Biochemist: What is the target here, and what is the binder?

Structural biologist: The target is a RelE/ParE family toxin from Capnocytophaga leadbetteri, the toxin half of a type II toxin-antitoxin system. The binder is a 70-residue minibinder. The structures are predicted, and the binding changes come from a computational model that scores those predicted interfaces; nothing here is measured.

Biochemist: These are the two starting sequences.
Target: MEETIRELKVSWSSEAEIQYYDILLFWIERTKSEKYSEQIESEVTKIIQTLKDFPRIGAIYQRKGVRRVIVLFHFSVFYRILEEKNEIEIVAFWDNRNDPRKLNL
Starting binder: GEEELEKLREEKAKYFEKVWEEKTKEEGVEVPEYIKKRVLEIILKLDITPEQLESLVSNLIRLVKRMKEQ

Here is the predicted structure of the unmutated complex.
Amino acid sequence: MEETIRELKVSWSSEAEIQYYDILLFWIERTKSEKYSEQIESEVTKIIQTLKDFPRIGAIYQRKGVRRVIVLFHFSVFYRILEEKNEIEIVAFWDNRNDPRKLNL
Amino acid sequence: GEEELEKLREEKAKYFEKVWEEKTKEEGVEVPEYIKKRVLEIILKLDITPEQLESLVSNLIRLVKRMKEQ
Repeated sequence: MEETIRELKVSWSSEAEIQYYDILLFWIERTKSEKYSEQIESEVTKIIQTLKDFPRIGAIYQRKGVRRVIVLFHFSVFYRILEEKNEIEIVAFWDNRNDPRKLNL
Repeated sequence: GEEELEKLREEKAKYFEKVWEEKTKEEGVEVPEYIKKRVLEIILKLDITPEQLESLVSNLIRLVKRMKEQ
């Protein structure tokens, strides 16, 4: 009988983690409230749980093995599946309203 | 005047440091220093009460904790 561990673990690259905090802080400053950033975090938490169960639900983005899901209409979560590690790595978190030339994948 | 405003800014920064230490200890989470500095910069720009400062910091620390536990 196989082991009971079935869930992929999730990690964030250093770049993605910085991008995520920067976006949360940007919206706190802009709206003068934590409310929208709490909403962003809530939706990111939900999509991460979905990705653990259905890791291939995100559309393939280019040919780099990177996939993308969108949360709250405006935020892209870029990730890749590291099958040998049983892991999903979040490689970027992006507000799609920003200048796309600044996105480094 | 200006001297009074600078004292108010210093008092807000001191209170932020106290709240930050208390909340990070309470949640058992380490937050990168650059994030703390940026949060302070934001708080110093905002016209908020001490209670609003505590709420903002508390909510942000919990967001960081949830991210790290994913």
What does the binding site look like?

Structural biologist: It is mostly helical surface on the target. Greasy and aromatic residues such as Ile18, Tyr20, Tyr21, Leu24 and Leu25 lie among acidic ones: Glu17, Asp22, Glu29, Glu34, Glu38 and Glu41. Trp12 comes from a strand and Lys32 from a loop. The binder covers this with its helices 2 and 3, using nonpolar side chains plus Arg38, Lys45 and Arg66, which pair with target acids.

Biochemist: Start with helix 2. What does Y34W do?

Structural biologist: Predicted affinity increases by a large margin, so Trp34 joins the reference. Tyr34 rests on target Ile18; Trp34 keeps that contact and adds target Tyr21. The likely reason is size, since a larger aromatic ring can cover more of this greasy patch. Small contacts from binder Val39 and Leu56 drop out, evidently at little cost.

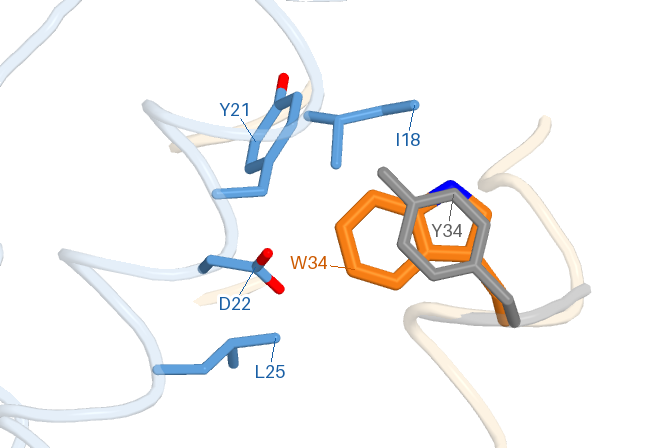
Y34W, with the old side chain in gray, the new one in orange and target residues Ile18, Tyr21, Asp22 and Leu25 in blue. These views use one predicted model apiece and draw its polar contacts as dashes; the discussion ignores those that don't recur across predictions.

Biochemist: Further along helix 2, one mutant combines R38N and K45L. How does it fare?

Structural biologist: It is far inferior by the score, and the reference keeps Arg38 and Lys45. Both of those form salt bridges with target Glu29, and Arg38 also lies against target Leu25. Neither new side chain is placed with confidence. Losing two positive charges beside an acidic residue probably hurts, but the pair can't tell us which loss matters more.

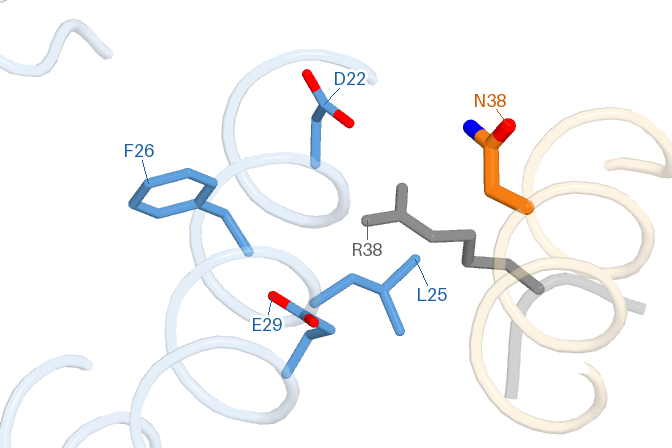
R38N, with target residues Asp22, Leu25, Phe26 and Glu29.

Biochemist: Val39 is next door. What about trimming it with V39A?

Structural biologist: Computed binding goes down sharply, so Val39 stays. The contacts hardly account for it: valine only grazes target Leu25, and so does alanine. Alanine is smaller and buries less nonpolar surface, which may contribute, but the size of the drop remains unexplained.

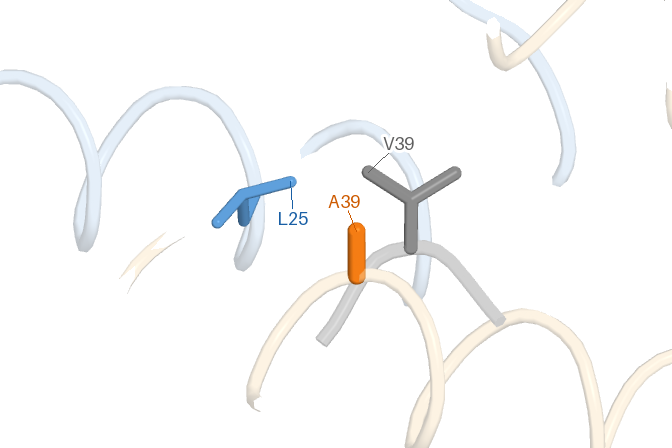
V39A, beside target residue Leu25.

Biochemist: Now helix 3, where Met67 meets a cluster of aromatic residues. What follows from M67F?

Structural biologist: A large gain in predicted affinity, and Phe67 enters the reference alongside Trp34. Methionine and phenylalanine touch the same four target residues: Trp12, Glu17, Tyr20 and Tyr21. The contact list therefore doesn't separate them. A plausible reason is that a flat aromatic ring suits neighbors that are mostly aromatic themselves.

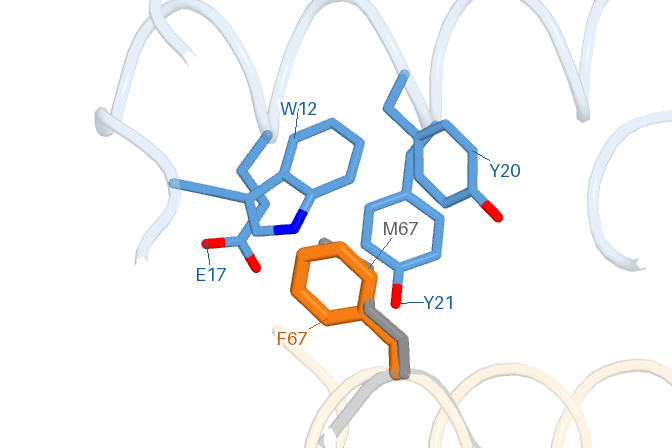
M67F, with target residues Trp12, Glu17, Tyr20 and Tyr21.

Biochemist: One turn earlier on that helix is Leu63. How does L63Y compare?

Structural biologist: Far inferior by the score; leucine remains. Leu63 lies against target Leu24 and Glu41, whereas the model can't settle on a position for Tyr63. The bulkier, more polar side chain may simply not fit where leucine does.

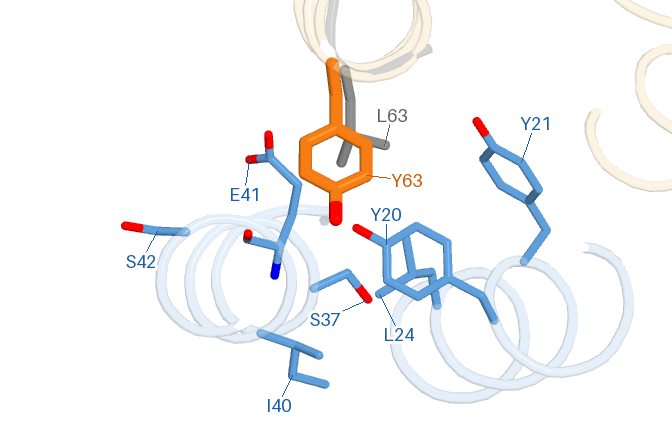
L63Y, the mutant laid onto the earlier design's pose, with target residues Tyr20, Tyr21, Leu24, Ser37, Ile40, Glu41 and Ser42.

Biochemist: And a smaller ring at the same place, L63H?

Structural biologist: Again a steep fall in computed binding, with no change to the reference. What's instructive is that His63 keeps Leu24 and Glu41 and adds target Tyr20 and Tyr21. More contacts don't mean a better score. Histidine is polar, and that may be a poor trade for leucine at a partly greasy spot.

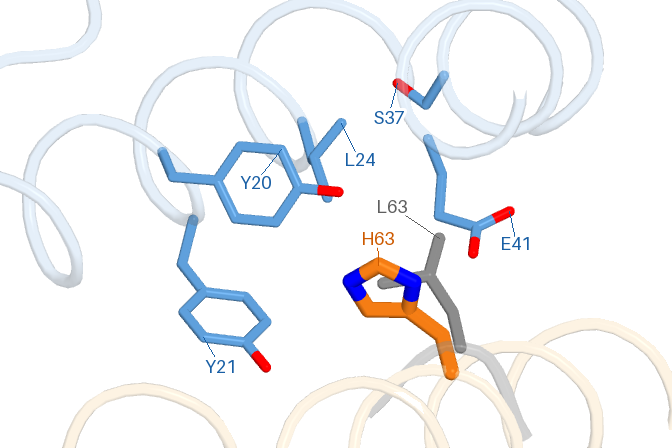
L63H, with target residues Tyr20, Tyr21, Leu24, Ser37 and Glu41.

Biochemist: Arg66 faces the acidic Glu41. What does R66Q do?

Structural biologist: Predicted affinity decreases greatly, and Arg66 is retained. Arginine forms a salt bridge with target Glu41; Gln66 is left with only a marginal touch. Glutamine is polar but uncharged, so it can't replace that ionic pairing, the likeliest cause of the loss. Binder Leu63 also loses its contact with target Leu24.

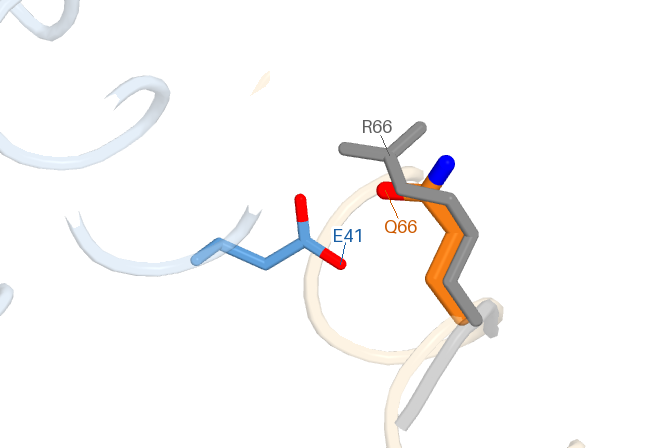
R66Q, with target residue Glu41.

Biochemist: The next mutant carries two replacements: L56E at the start of helix 3 and Q70Y at the C-terminal end. What happens?

Structural biologist: The score is much poorer, so neither is adopted. Leu56 has slight contact with target Ile28 and Glu34, and Gln70 hydrogen-bonds to target Trp12. Neither new side chain gets a confident position. Glu56 would bring negative charge near Glu34, a likely source of repulsion, though the separate contribution of Tyr70 is unknown.

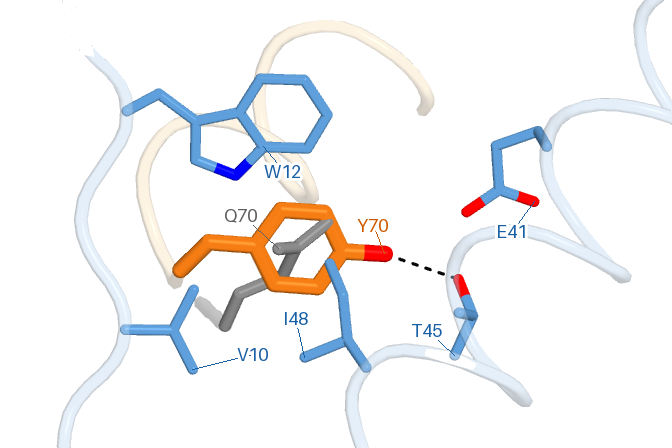
Q70Y, with target residues Val10, Trp12, Glu41, Thr45 and Ile48.

Biochemist: Another double mutant pairs R38I with Q70R. Where does it land?

Structural biologist: Well below the reference in predicted affinity; Arg38 and Gln70 both stay. Here Arg38 is modelled in a salt bridge with target Asp22 while lying on Leu25, and Gln70 bonds to Trp12 as before. Both replacements lack a confident placement. Isoleucine can't pair with an acid, which may matter, but the two effects aren't separated.

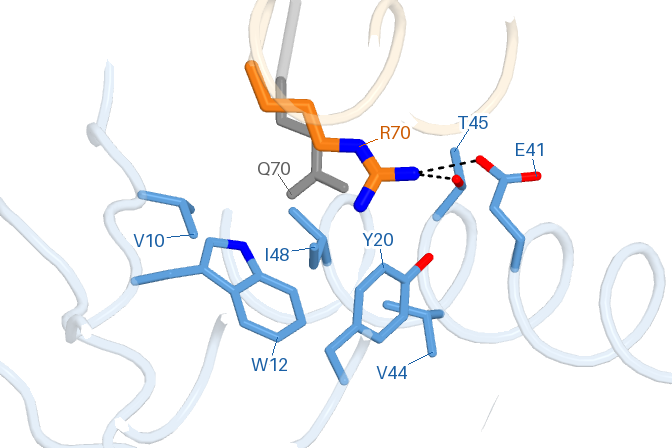
Q70R, with target residues Val10, Trp12, Tyr20, Glu41, Val44, Thr45 and Ile48.

Biochemist: Back to position 67, now phenylalanine. What if it becomes tyrosine, F67Y?

Structural biologist: Computed binding drops a long way, and Phe67 holds its place. Phenylalanine sits against Trp12, Glu17, Tyr20 and Tyr21 of the target; Tyr67 has no dependable position. The two differ by one hydroxyl group, so the added polarity is the probable problem.

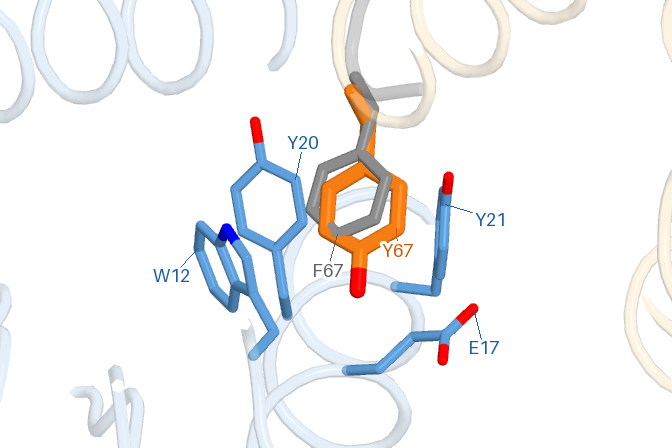
F67Y, with target residues Trp12, Glu17, Tyr20 and Tyr21.

Biochemist: Glu34 lies near Leu56. Does a positive charge there change things, as in L56K?

Structural biologist: Yes, for the worse, and by a wide margin; Leu56 remains. Lys56 does gain a salt bridge with target Glu34, where leucine has only faint contact with Ile28 and Glu34. So a new ionic pair isn't enough by itself. Giving up a nonpolar side chain near Ile28 may cost more than the pair returns.

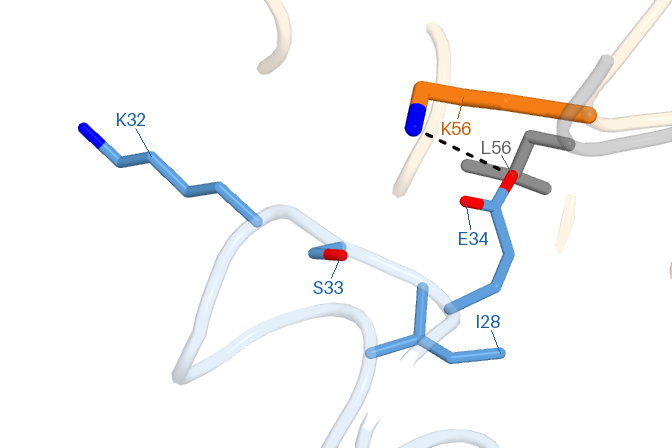
L56K, with target residues Ile28, Lys32, Ser33 and Glu34.

Biochemist: The next pair is I48F, in the loop after helix 2, and L63I. What is the result?

Structural biologist: This mutant is superior by the score, a clear step, and both replacements are carried forward. Ile48 has no steady target contact, while Phe48 lies on target Lys32. Ile63 trades Leu24 for Glu38 and keeps Glu41. Elsewhere, Trp34 reaches target Leu25, and Leu46 gains Glu29 and a backbone hydrogen bond to Lys32. Added contact around Lys32 may help, but the gain belongs to the pair.

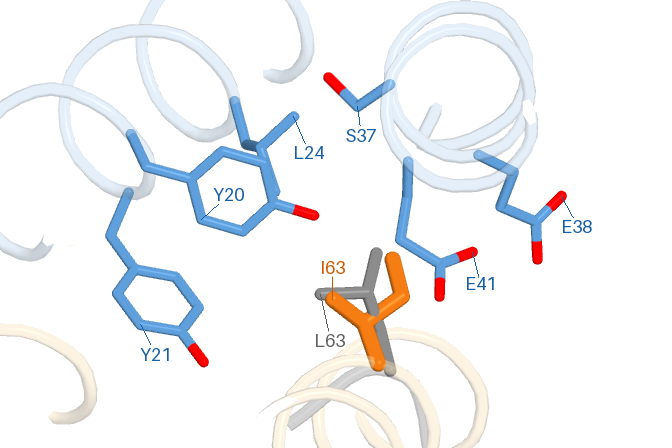
L63I, with target residues Tyr20, Tyr21, Leu24, Ser37, Glu38 and Glu41.

Biochemist: With isoleucine now at 63, how does I63H behave?

Structural biologist: Predicted affinity falls heavily, so Ile63 stays. His63 keeps Glu38 and Glu41 and even adds a hydrogen bond to Glu41. Yet hydrogen bonds from binder Ser55 to Glu34 and Asn59 to Glu38 disappear, as does Trp34's contact with Leu25. As with histidine in place of leucine, swapping a nonpolar side chain for a polar one is the likely weakness.

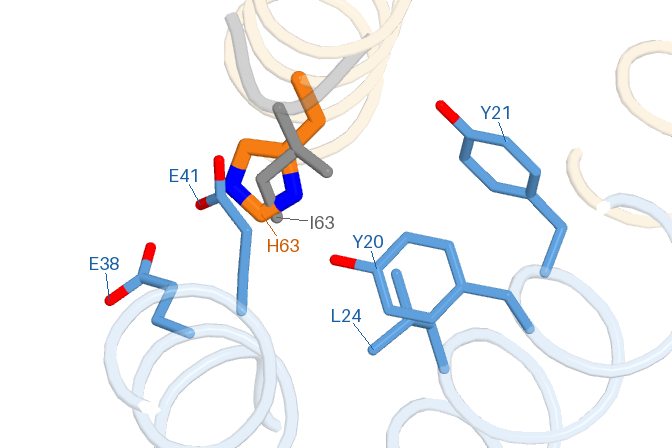
I63H, with target residues Tyr20, Tyr21, Leu24, Glu38 and Glu41.

Biochemist: Next come F48N and R66I together. What is their effect?

Structural biologist: The mutant is inferior by the score, though less drastically than many others, and neither replacement is kept. Asn48 loses Phe48's contact with Lys32. Ile66 still touches Glu41 but can't form arginine's salt bridge. Binder Arg62 gains one with Glu38, while Leu46 loses Glu29 and its backbone hydrogen bond to Lys32. The lost charge pairing at 66 is a reasonable suspect, but the blame can't be divided.

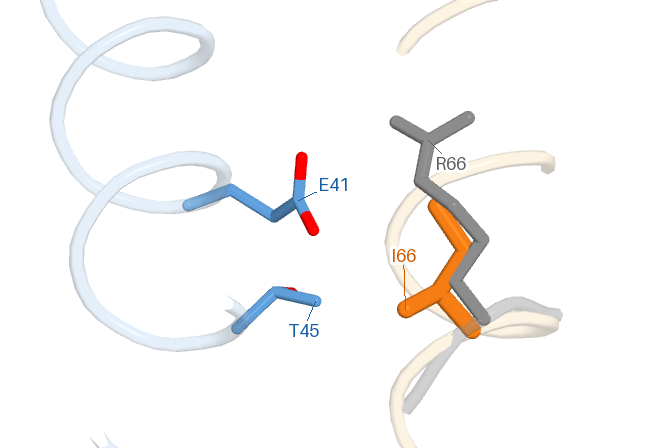
R66I, with target residues Glu41 and Thr45.

Biochemist: What about a change of shape only, L46I, near the end of helix 2?

Structural biologist: Computed binding is essentially unchanged, and the reference keeps Leu46. Both side chains touch target Glu29 and Lys32. The backbone hydrogen bond to Lys32 goes, while Leu56 picks up Glu34. Similar size and greasiness probably explain the tie.

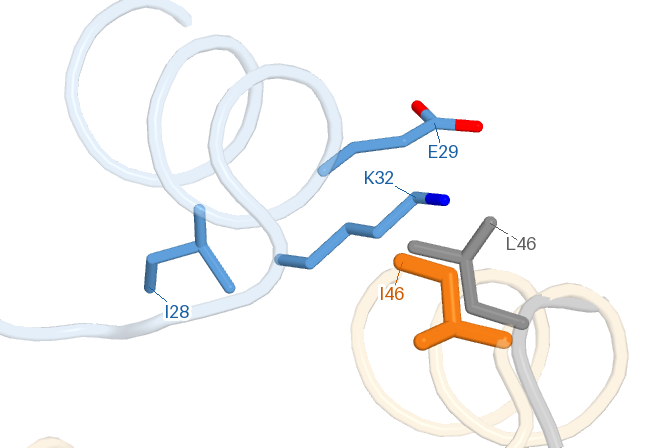
L46I, with target residues Ile28, Glu29 and Lys32.

Biochemist: And one methyl group fewer at position 42, I42V?

Structural biologist: That is far worse in predicted affinity, so Ile42 is retained. Isoleucine touches target Leu25, Ile28 and Glu29; valine loses Ile28. Its shorter side chain is the simplest explanation. Trp34 also shifts from Leu25 to Glu17, and Leu46's backbone bond to Lys32 is lost.

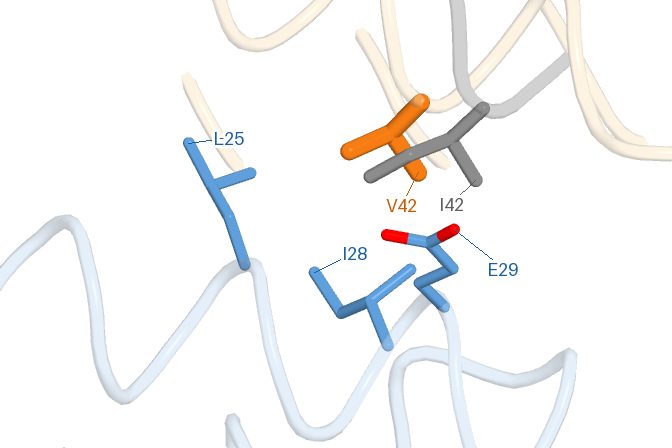
I42V, with target residues Leu25, Ile28 and Glu29.

Biochemist: The same site can also take a long, charged side chain. How does I42R do?

Structural biologist: It scores far below the reference, which stays as it is. Arg42 gains a salt bridge with Glu29 and contact with Phe26, and keeps Leu25, but it too loses Ile28. Placing a charge where a nonpolar side chain sat probably outweighs the new pairing. Arg38 and Trp34 also lose their contacts with Leu25.

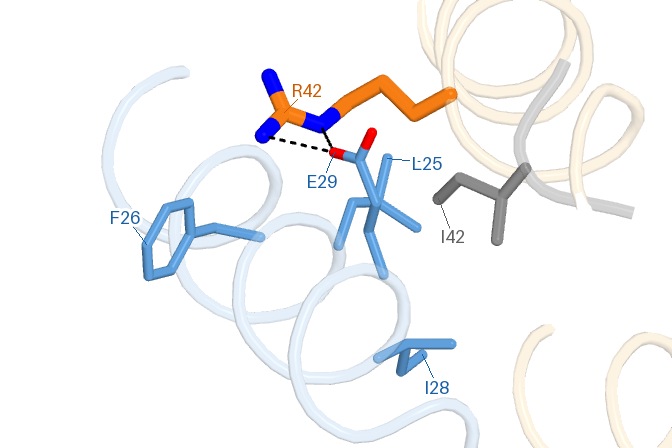
I42R, with target residues Leu25, Phe26, Ile28 and Glu29.

Biochemist: So which design stands at the end?

Structural biologist: The one carrying Y34W, M67F, I48F and L63I, whose predicted affinity is far above the starting design's.
Final binder: GEEELEKLREEKAKYFEKVWEEKTKEEGVEVPEWIKKRVLEIILKLDFTPEQLESLVSNLIRIVKRFKEQ

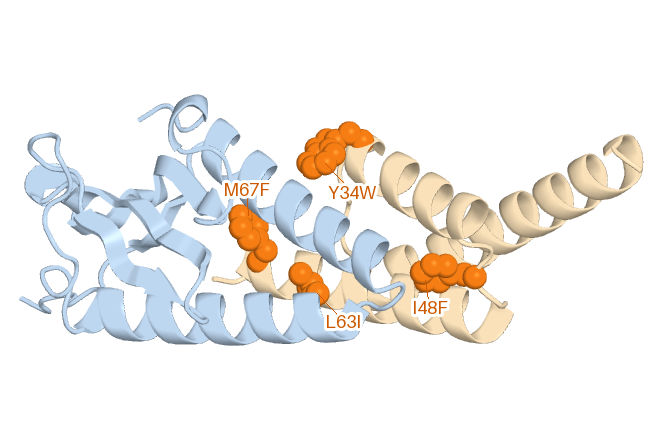
The whole final complex, target in pale blue and binder in pale orange, with the side chains that differ from the start as orange spheres.

Biochemist: What, then, does this target want from a binder?

Structural biologist: The predictions favor a nonpolar core ringed by positive charge. At 34, a large aromatic, tryptophan over tyrosine, covers Ile18 and Tyr21. At 67, phenylalanine suits the Trp12, Tyr20 and Tyr21 cluster better than methionine or tyrosine. Position 42 wants isoleucine, reaching Ile28; 56 wants leucine; 39 prefers valine to alanine, for reasons the contacts leave open. Position 63 wants an aliphatic side chain, not tyrosine or histidine, while 46 accepts leucine or isoleucine equally.

Arg66 should keep its charge opposite Glu41. Arg38 and Lys45 probably matter likewise, near Asp22 and Glu29, but they were only changed alongside other residues. The same doubt covers Gln70 and the benefit of Phe48.

The thing to avoid is buying a salt bridge or hydrogen bond with a core nonpolar side chain: L56K, I42R and I63H all gain such a bond and still score far worse. Whether any of these designs really binds remains unknown.